# Tuning a minibinder against an Oceanithermus antitoxin domain protein

The starting design was an 88-residue helical minibinder that rested its first and fourth helices against the target, an Antitoxin Xre/MbcA/ParS-like toxin-binding domain-containing protein from Oceanithermus. All structures and outcomes here were computed, not measured.

Target sequence: MLTPVKELRSKRGRYDTRRIADYLGIPLKQVAEATRVSRQLLYQHPDAPKAQARAAAIERIIADLQTLYGSPEAVRAWMKTPAPVFGDQTAWEMIRLEPQGLEAVEAYVENLKEGNP

Starting binder: MTEDDKKLLKMYQEIFVAIIDDDVDKGIKIYHENIEVAGKSEGGRILLKKAKRLSKIDLEKEPKAFKKKKQEVAEFLNAQMRKLNAKN

This is the structural model for those sequences.
């Protein structure tokens, strides 16, 4: 009989990739792609150490976009908006699929915070 | 931020979601539901003109033209939302 282990995960302060999936309304498979780990790993360990650096960056991008656009619905729509600066890919496709895509989206969003296109 | 600015921001957010989903008619409907604030705003009037132009492009027959105009409308909406949120 398995005894639940209740306490350690919620107290660690690690990023929880299910939170990213829930926020964006997307399958965990895509978060696995974005964090460069397997879907099975994230199923078993949503706060897996291997996903933490990229999960933290994605959460910073989301937080910045919430400040810029004011609603979760608008942030989710922005993530689905193809843009010429991303070669007509969306920001989420850049993060998931391009080797330097996360860094490119981070830089773009930082520029938006400065009030210039 | 004024109450009118809050209403305008919410309108822009909802229209943006509709446009990204390719539902331009819904976006125009949302504009008219908010005409009291949108019609008095230069940004709102410009948005309506852009949205009407987009609604006249047939996505099935002219997908590249639609995509280009959609990006233009989306970029305009993004700028308006950022401007209003900067009024903290």
């Amino acid at each position: 009989m398995l005894t639940p282990v209740k306490e350690l995960r919620s107290k660690r302060g690690r990023y929880d990739t299910r939170r990213i999936a829930d926020y964006l309304g997307i399958p965990l498979k895509q978060v696995a792609e974005a964090t460069r780990v397997s879907r099975q790993l994230l199923y078993q360990h949503p706060d897996a150490p291997k996903a933490q650096a990229r999960a933290a960056a994605i959460e910073r991008i989301i937080a910045d976009l919430q400040t810029l656009y004011g609603s979760p619905e608008a942030v989710r729509a922005w993530m689905k908006t193809p843009a010429p600066v991303f070669g007509d890919q969306t920001a989420w496709e850049m993060i998931r699929l391009e080797p330097q895509g996360l860094e490119a989206v981070e830089a773009y969003v930082e520029n938006l915070k400065e009030g210039n296109p | 931020m004024t109450e009118d600015d809050k209403k305008l921001l919410k309108m822009y957010q909802e229209i943006f979601v509709a446009i990204i989903d390719d539902d331009v008619d819904k976006g125009i409907k949302i504009y008219h539901e908010n005409i009291e604030v949108a019609g008095k705003s230069e940004g709102g009037r410009i948005l309506l003109k852009k949205a009407k132009r987009l609604s006249k492009i047939d996505l099935e027959k002219e997908p590249k033209a639609f995509k280009k105009k959609k990006q233009e409308v989306a970029e305009f909406l993004n700028a308006q939302m950022r401007k209003l949120n900067a009024k903290n």

From binder helix 1, Gln13, Phe16, Val17 and Ile20 covered the target's surface from Tyr69 to Thr81. From helix 4, Asn78, Met81, Arg82 and Asn85 gathered around the target's Leu68 and Tyr69, while Lys67 and Gln71 reached the target's Asp88. Each trial made replacements in the incumbent, the best binder up to that point.

## Trial 1: p.Phe16His/p.Asp21Ser/p.Glu75Gln

Binder Phe16 lay against target Ala74, Ala77 and Trp78, while Asp21 and Glu75 grazed target Lys80 and Pro84, respectively. Predicted recognition of the target was far poorer than in the incumbent. The variant could not be placed reliably. Polar histidine may have suited that hydrophobic patch badly, though its effect was not isolated.

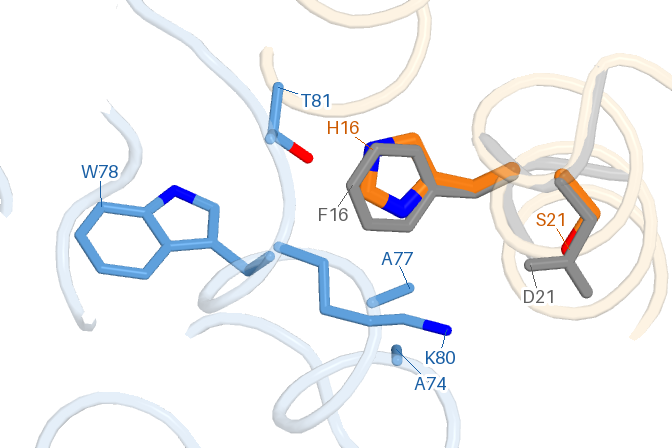
Binder p.Phe16His/p.Asp21Ser overlaid on the earlier pose near target Ala77, Trp78 and Lys80, with old side chains gray, new ones orange and target residues blue. Each close-up shows one of several predicted models, with close polar atoms joined by dashes; some don't hold up in repeat predictions, and the text doesn't count them.

## Trial 2: p.Gln71Ala/p.Asn78Tyr/p.Asn85Gln

Binder Gln71 touched target Pro84 and hydrogen-bonded to Asp88, Asn78 met target Tyr69, and Asn85 hydrogen-bonded to the target's Leu68 backbone. In summary, the prediction was a large setback. No dependable binding mode emerged, perhaps because hydrogen-bonding groups were removed or displaced.

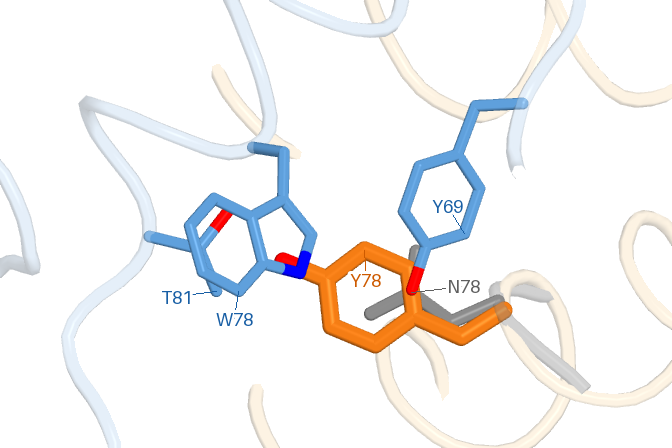
Binder p.Asn78Tyr overlaid on the earlier pose beside target Tyr69, Trp78 and Thr81.

## Trial 3: p.Phe16Gly/p.Arg82Met/p.Asn85Phe

Binder Phe16 and Asn85 were replaced along with Arg82, which lay against target Leu68, Tyr69 and Leu112 and hydrogen-bonded to Tyr69. Next to the incumbent, this variant was predicted to bind far worse. Its placement was uncertain. Glycine offers no packing surface, and neither methionine nor phenylalanine could be expected to reproduce the polar contacts.

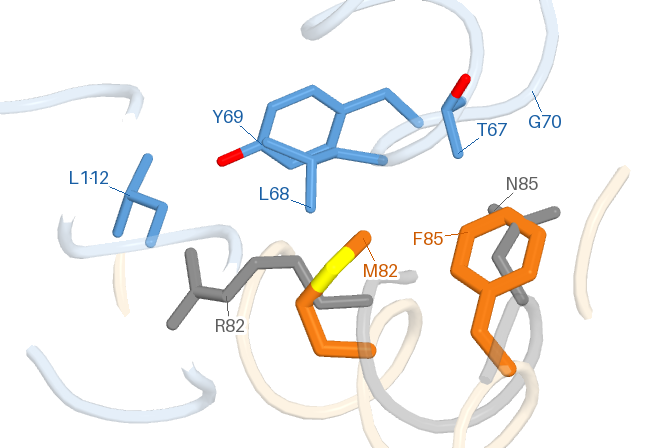
Binder p.Arg82Met/p.Asn85Phe overlaid on the earlier pose near target Leu68, Tyr69 and Leu112.

## Trial 4: p.Phe16Trp/p.Val17Trp/p.Asp21Glu

Binder Val17 rested on target Glu73, between Phe16 on the hydrophobic patch and Asp21 near target Lys80. The computed affinity trailed the incumbent's by a wide margin. No trustworthy complex resulted, and adjacent tryptophans may have been too bulky against the target helix.

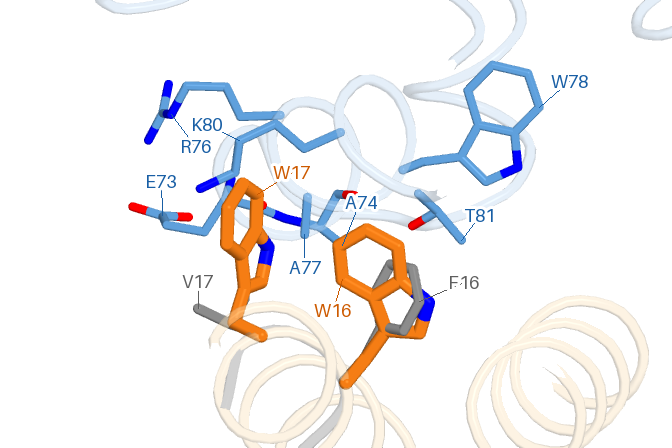
Binder p.Phe16Trp/p.Val17Trp overlaid on the earlier pose near target Glu73, Ala77 and Trp78.

## Trial 5: p.Leu9Tyr/p.Asp21Ala/p.Lys67Arg

Binder Leu9 and Asp21 skimmed target Tyr69 and Lys80, respectively, and Lys67 formed a salt bridge with target Asp88. Modelled binding was much worse than the incumbent's. The orientation was unresolved, leaving crowding by tyrosine or loss of the acid as possible causes.

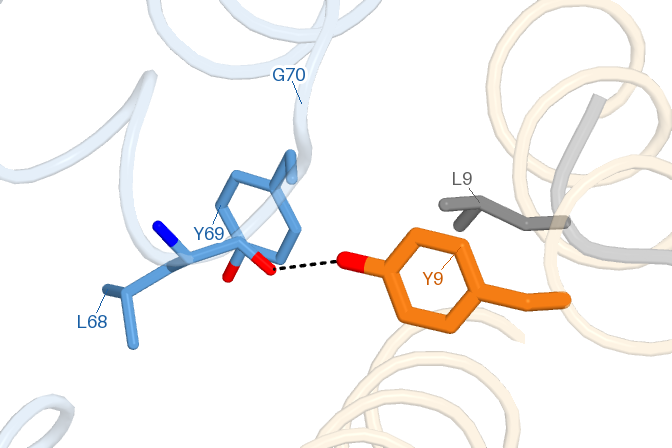
Binder p.Leu9Tyr near target Leu68, Tyr69 and Gly70.

## Trial 6: p.Lys69Val

Binder Lys69, in helix 4, had no persistent contact with the target. Predicted recognition improved over the incumbent, and the replacement was carried forward. Valine also stayed clear of the target, so contacts did not explain the gain.

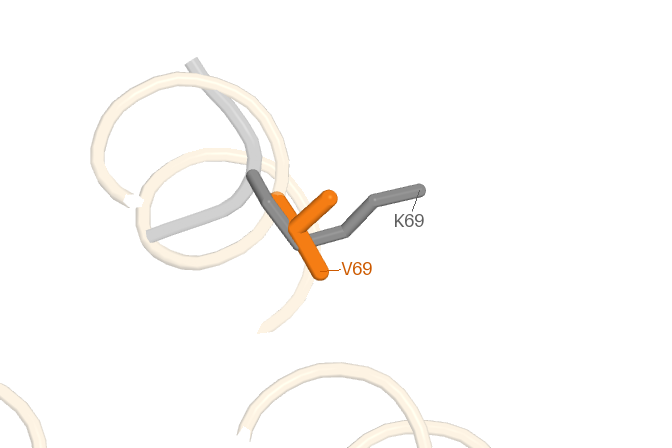
Binder p.Lys69Val, with no target residue close enough to draw.

## Trial 7: p.Lys29Gln/p.Gln71Leu/p.Val73Ile

In the new incumbent, Gln71 touched only target Pro84, while Lys29 (helix 2) and Val73 (helix 4) made no steady contact. The computed verdict was an improvement, and all three replacements were kept. Only Leu71 engaged the target, settling against Pro82. Leucine plausibly suited that loop's nonpolar proline ring, but the credit belonged to the set.

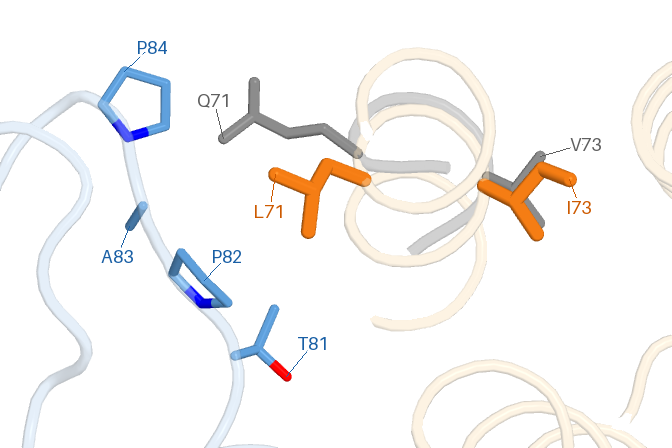
Binder p.Gln71Leu/p.Val73Ile near target Thr81, Pro82 and Pro84.

## Trial 8: p.Lys50Leu

Binder Lys50 sat in helix 3, off the interface. The variant was predicted to bind about as well as the incumbent and was not adopted. Leucine made no lasting contact either, consistent with the neutral result.

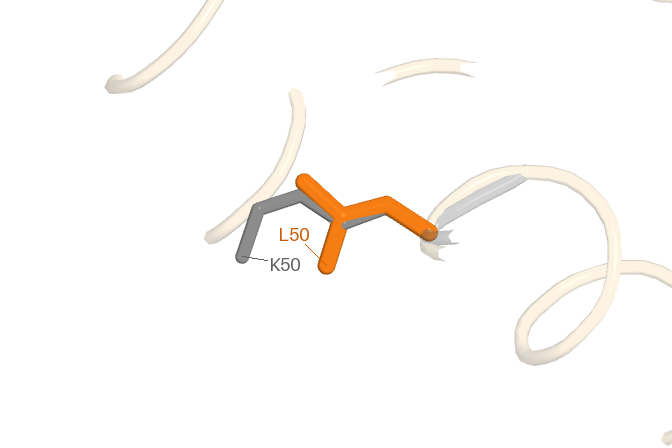
Binder p.Lys50Leu, with no target residue within drawing range.

## Trial 9: p.Leu9Met/p.Asn78Met/p.Arg82Met

Binder Leu9, Asn78 and Arg82 all bordered target Tyr69, with Arg82 supplying a hydrogen bond. The expected affinity fell far short of the incumbent's.

Met9 made no steady contact, and Met78 touched target Tyr69 and Trp78. Met82 still met target Tyr69 and Leu112 but lost the hydrogen bond and the Leu68 contact. Binder Asn85 also left target Leu68, bonding to the Thr67 backbone instead. Hydrophobic contact alone apparently could not preserve this arrangement.

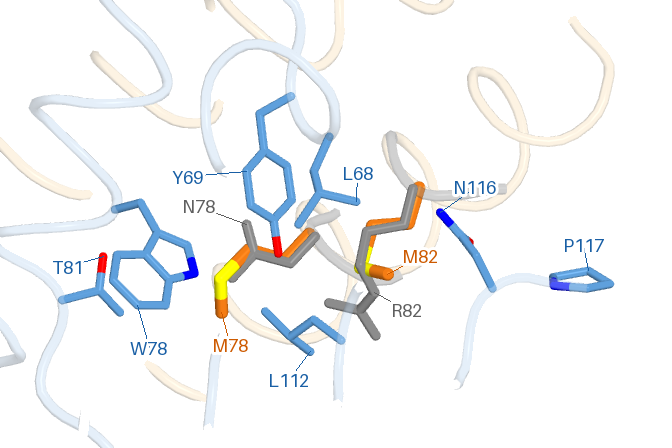
Binder p.Asn78Met/p.Arg82Met near target Leu68, Tyr69, Trp78 and Leu112.

## Trial 10: p.Ala74Ile/p.Met81Gln/p.Asn85Ala

Binder Ala74 brushed target Thr81, Met81 leaned on target Tyr69, and Asn85 held the target's Leu68 backbone. Predicted binding was far below the incumbent's. No credible placement was found. Alanine could not supply asparagine's hydrogen bond, and glutamine may have covered the aromatic ring poorly.

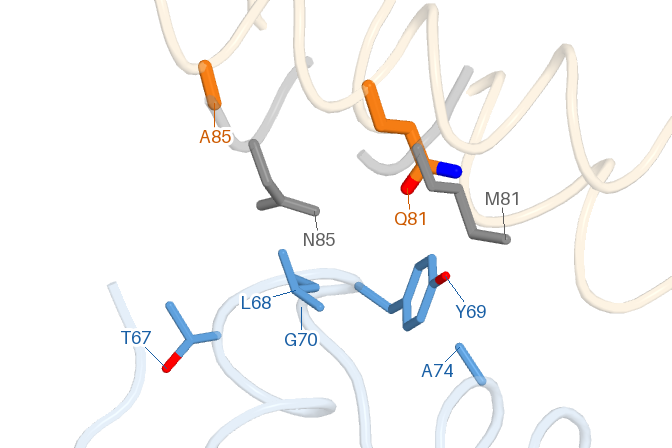
Binder p.Met81Gln/p.Asn85Ala near target Thr67, Leu68 and Tyr69.

## Trial 11: p.Ile28Leu

Binder Ile28, in helix 2, did not engage the target. Modelled recognition roughly equalled the incumbent's, so isoleucine stayed. Leucine likewise made no steady contact, as might be expected of so conservative a swap.

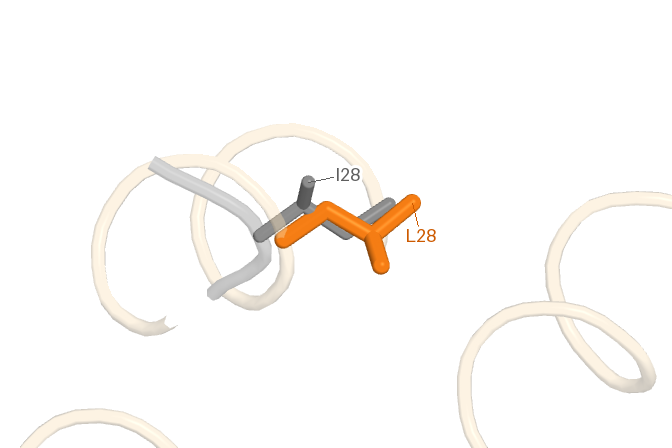
Binder p.Ile28Leu, with no target residue near enough to show.

## Trial 12: p.Glu75Asp/p.Met81Ile/p.Arg82Met

Binder Glu75 now lacked steady contacts, while Met81 and Arg82 both met target Tyr69. The prediction amounted to a major setback. The complex was poorly defined. Arginine's hydrogen-bonding group was gone, and branched isoleucine may have lacked methionine's reach.

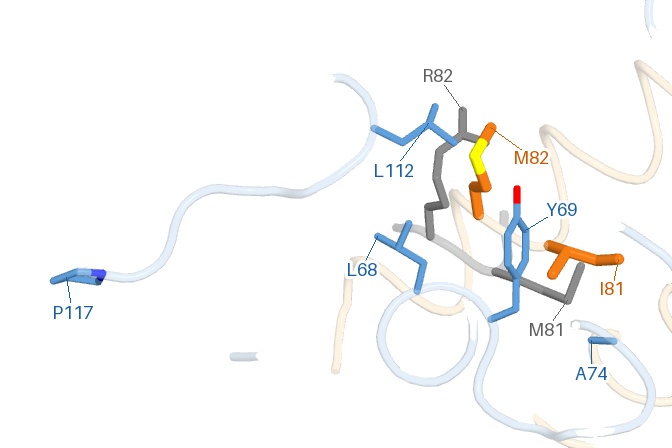
Binder p.Met81Ile/p.Arg82Met near target Leu68, Tyr69 and Leu112.

## Trial 13: p.Ile20Gln

Binder Ile20 nestled against target Ala77, Lys80 and Thr81. Next to the incumbent, the variant was predicted to bind much worse.

Glutamine retained only the Ala77 contact. Binder Asp21 also lost the salt bridge it had by then formed with target Lys80, and Leu71 lost target Pro82. This lone replacement suggested that isoleucine's compact hydrophobic shape seated that whole end of the interface.

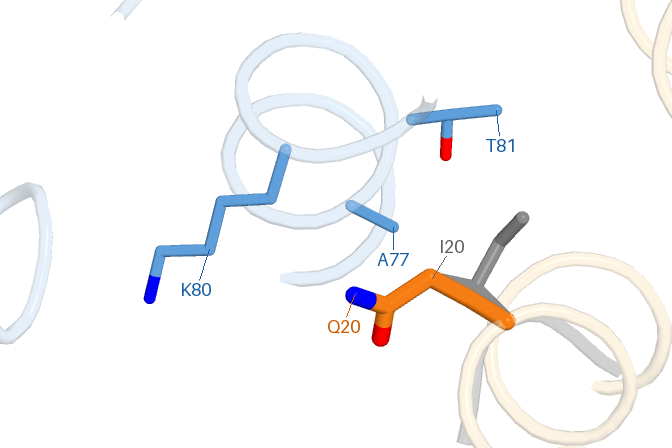
Binder p.Ile20Gln beside target Ala77, Lys80 and Thr81.

## Trial 14: p.Ile20Leu/p.Asn78Gln/p.Asn85Asp

Binder Ile20 covered target Ala77, Lys80 and Thr81, Asn78 touched target Tyr69, and Asn85 bonded to target Leu68. The computed affinity lagged far behind the incumbent's. No reliable pose emerged. Leucine branches differently from isoleucine, and aspartate cannot donate a hydrogen bond to a backbone carbonyl, so either might have contributed.

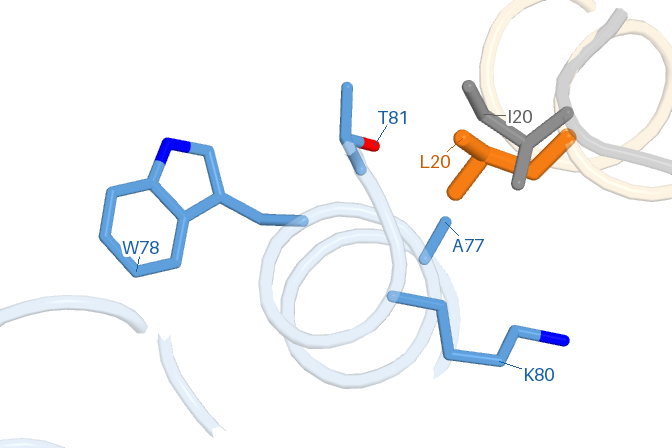
Binder p.Ile20Leu overlaid on the earlier pose near target Ala77, Lys80 and Thr81.

## Trial 15: p.Asp21Asn

Binder Asp21 formed a salt bridge with target Lys80. Predicted binding was worse than the incumbent's. Asparagine, similar in size but neutral, kept no steady contact, suggesting that the charge mattered. The earlier glutamate variant had kept the charge, but also carried two new tryptophans.

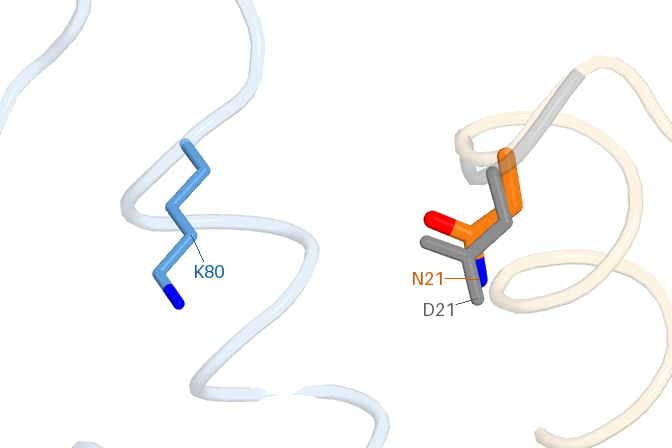
Binder p.Asp21Asn beside target Lys80.

## Trial 16: p.Glu75Ala/p.Arg82Met/p.Asn85Tyr

Binder Glu75 had no stable partner, whereas Arg82 and Asn85 hydrogen-bonded to target Tyr69 and Leu68, respectively. Predicted recognition was far poorer than in the incumbent. The variant had no convincing placement, plausibly because both polar anchors were replaced together.

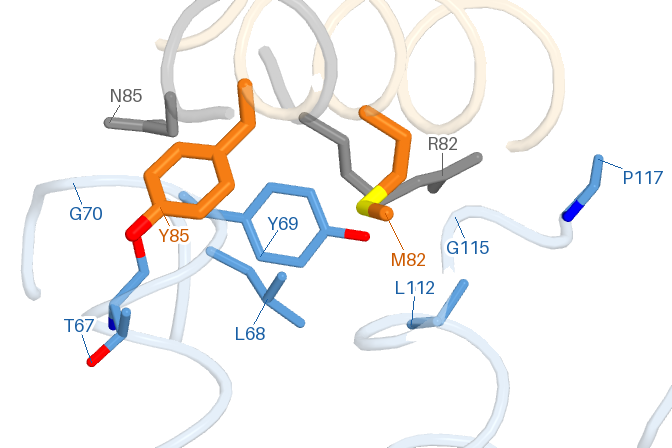
Binder p.Arg82Met/p.Asn85Tyr near target Leu68, Tyr69 and Leu112.

## Trial 17: p.Arg82Tyr

Binder Arg82 spanned target Leu68, Tyr69 and Leu112. The computed result was a severe setback. This replacement alone left the pose uncertain. Together with the methionine variants, it suggested that the site needed both a long, flexible chain and a hydrogen-bonding tip.

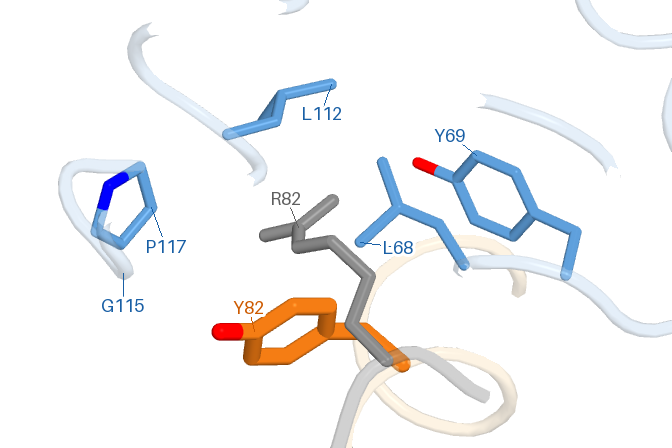
Binder p.Arg82Tyr near target Leu68, Tyr69 and Leu112.

## Trial 18: p.Leu59Gln/p.Asn78Gln/p.Ala79Lys

Binder Asn78 touched target Tyr69, while Leu59 (in a loop) and Ala79 (helix 4) had no steady contacts. The variant was predicted to bind better than the incumbent, and all three replacements were kept.

Gln59 and Lys79 stayed off the target. Gln78 lay against target Tyr69 and Trp78 and hydrogen-bonded to the tryptophan, which methionine had touched without such a bond. Extra reach with a polar tip may have helped, but it was never tested alone, and Gln78 had also appeared in the unsuccessful trial 14.

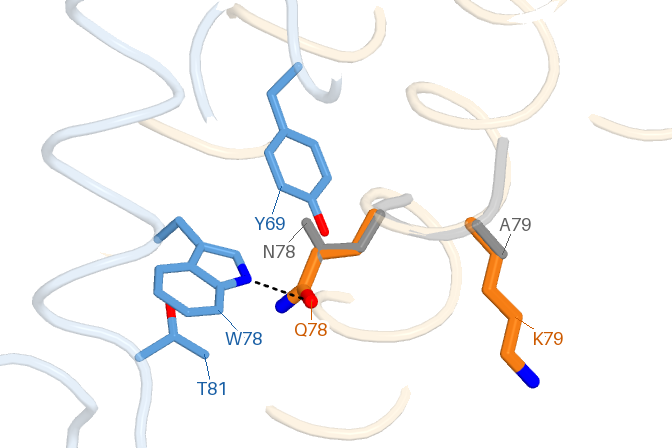
Binder p.Asn78Gln/p.Ala79Lys near target Tyr69, Trp78 and Thr81.

## The resulting design

The best design overall carried p.Lys29Gln/p.Leu59Gln/p.Lys69Val/p.Gln71Leu/p.Val73Ile/p.Asn78Gln/p.Ala79Lys. It was predicted to bind far better than the start, with a confidently modelled interface.

Final binder: MTEDDKKLLKMYQEIFVAIIDDDVDKGIQIYHENIEVAGKSEGGRILLKKAKRLSKIDQEKEPKAFKKVKLEIAEFLQKQMRKLNAKN

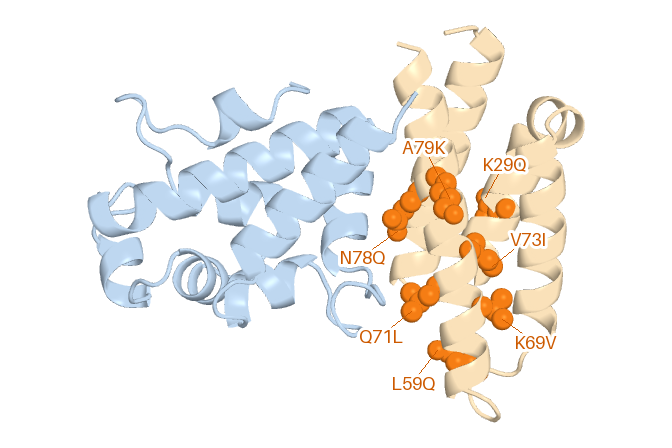
The whole final complex, with the target pale blue, the binder pale orange and side chains that differ from the start as orange spheres.

## What this target wants

On binder helix 1, the predictions favored hydrophobic Ile20 against target Ala77, Lys80 and Thr81, with acidic Asp21 pairing with that lysine. The best design also retained aromatic Phe16 over target Ala74, Ala77 and Trp78, compact Val17 against target Glu73, and Gln13 bonded to the target's Tyr69 backbone.

On helix 4, they favored long, polar-tipped Arg82 and flexible, nonpolar Met81 around target Tyr69, with the amide of Asn85 holding the target's Leu68 backbone. Leu71 against target Pro82 and Gln78 bonded to target Trp78 belonged to improved sets, although neither was isolated. Contacts with target Asp88 appeared dispensable, being absent from the best design.

The clearest things to avoid, each predicted from a single replacement, were glutamine at binder position 20, neutral asparagine at 21 and tyrosine at 82. Every variant altering Phe16, Met81 or Asn85, or placing methionine at 82, also fared badly in the predictions, but always alongside other replacements.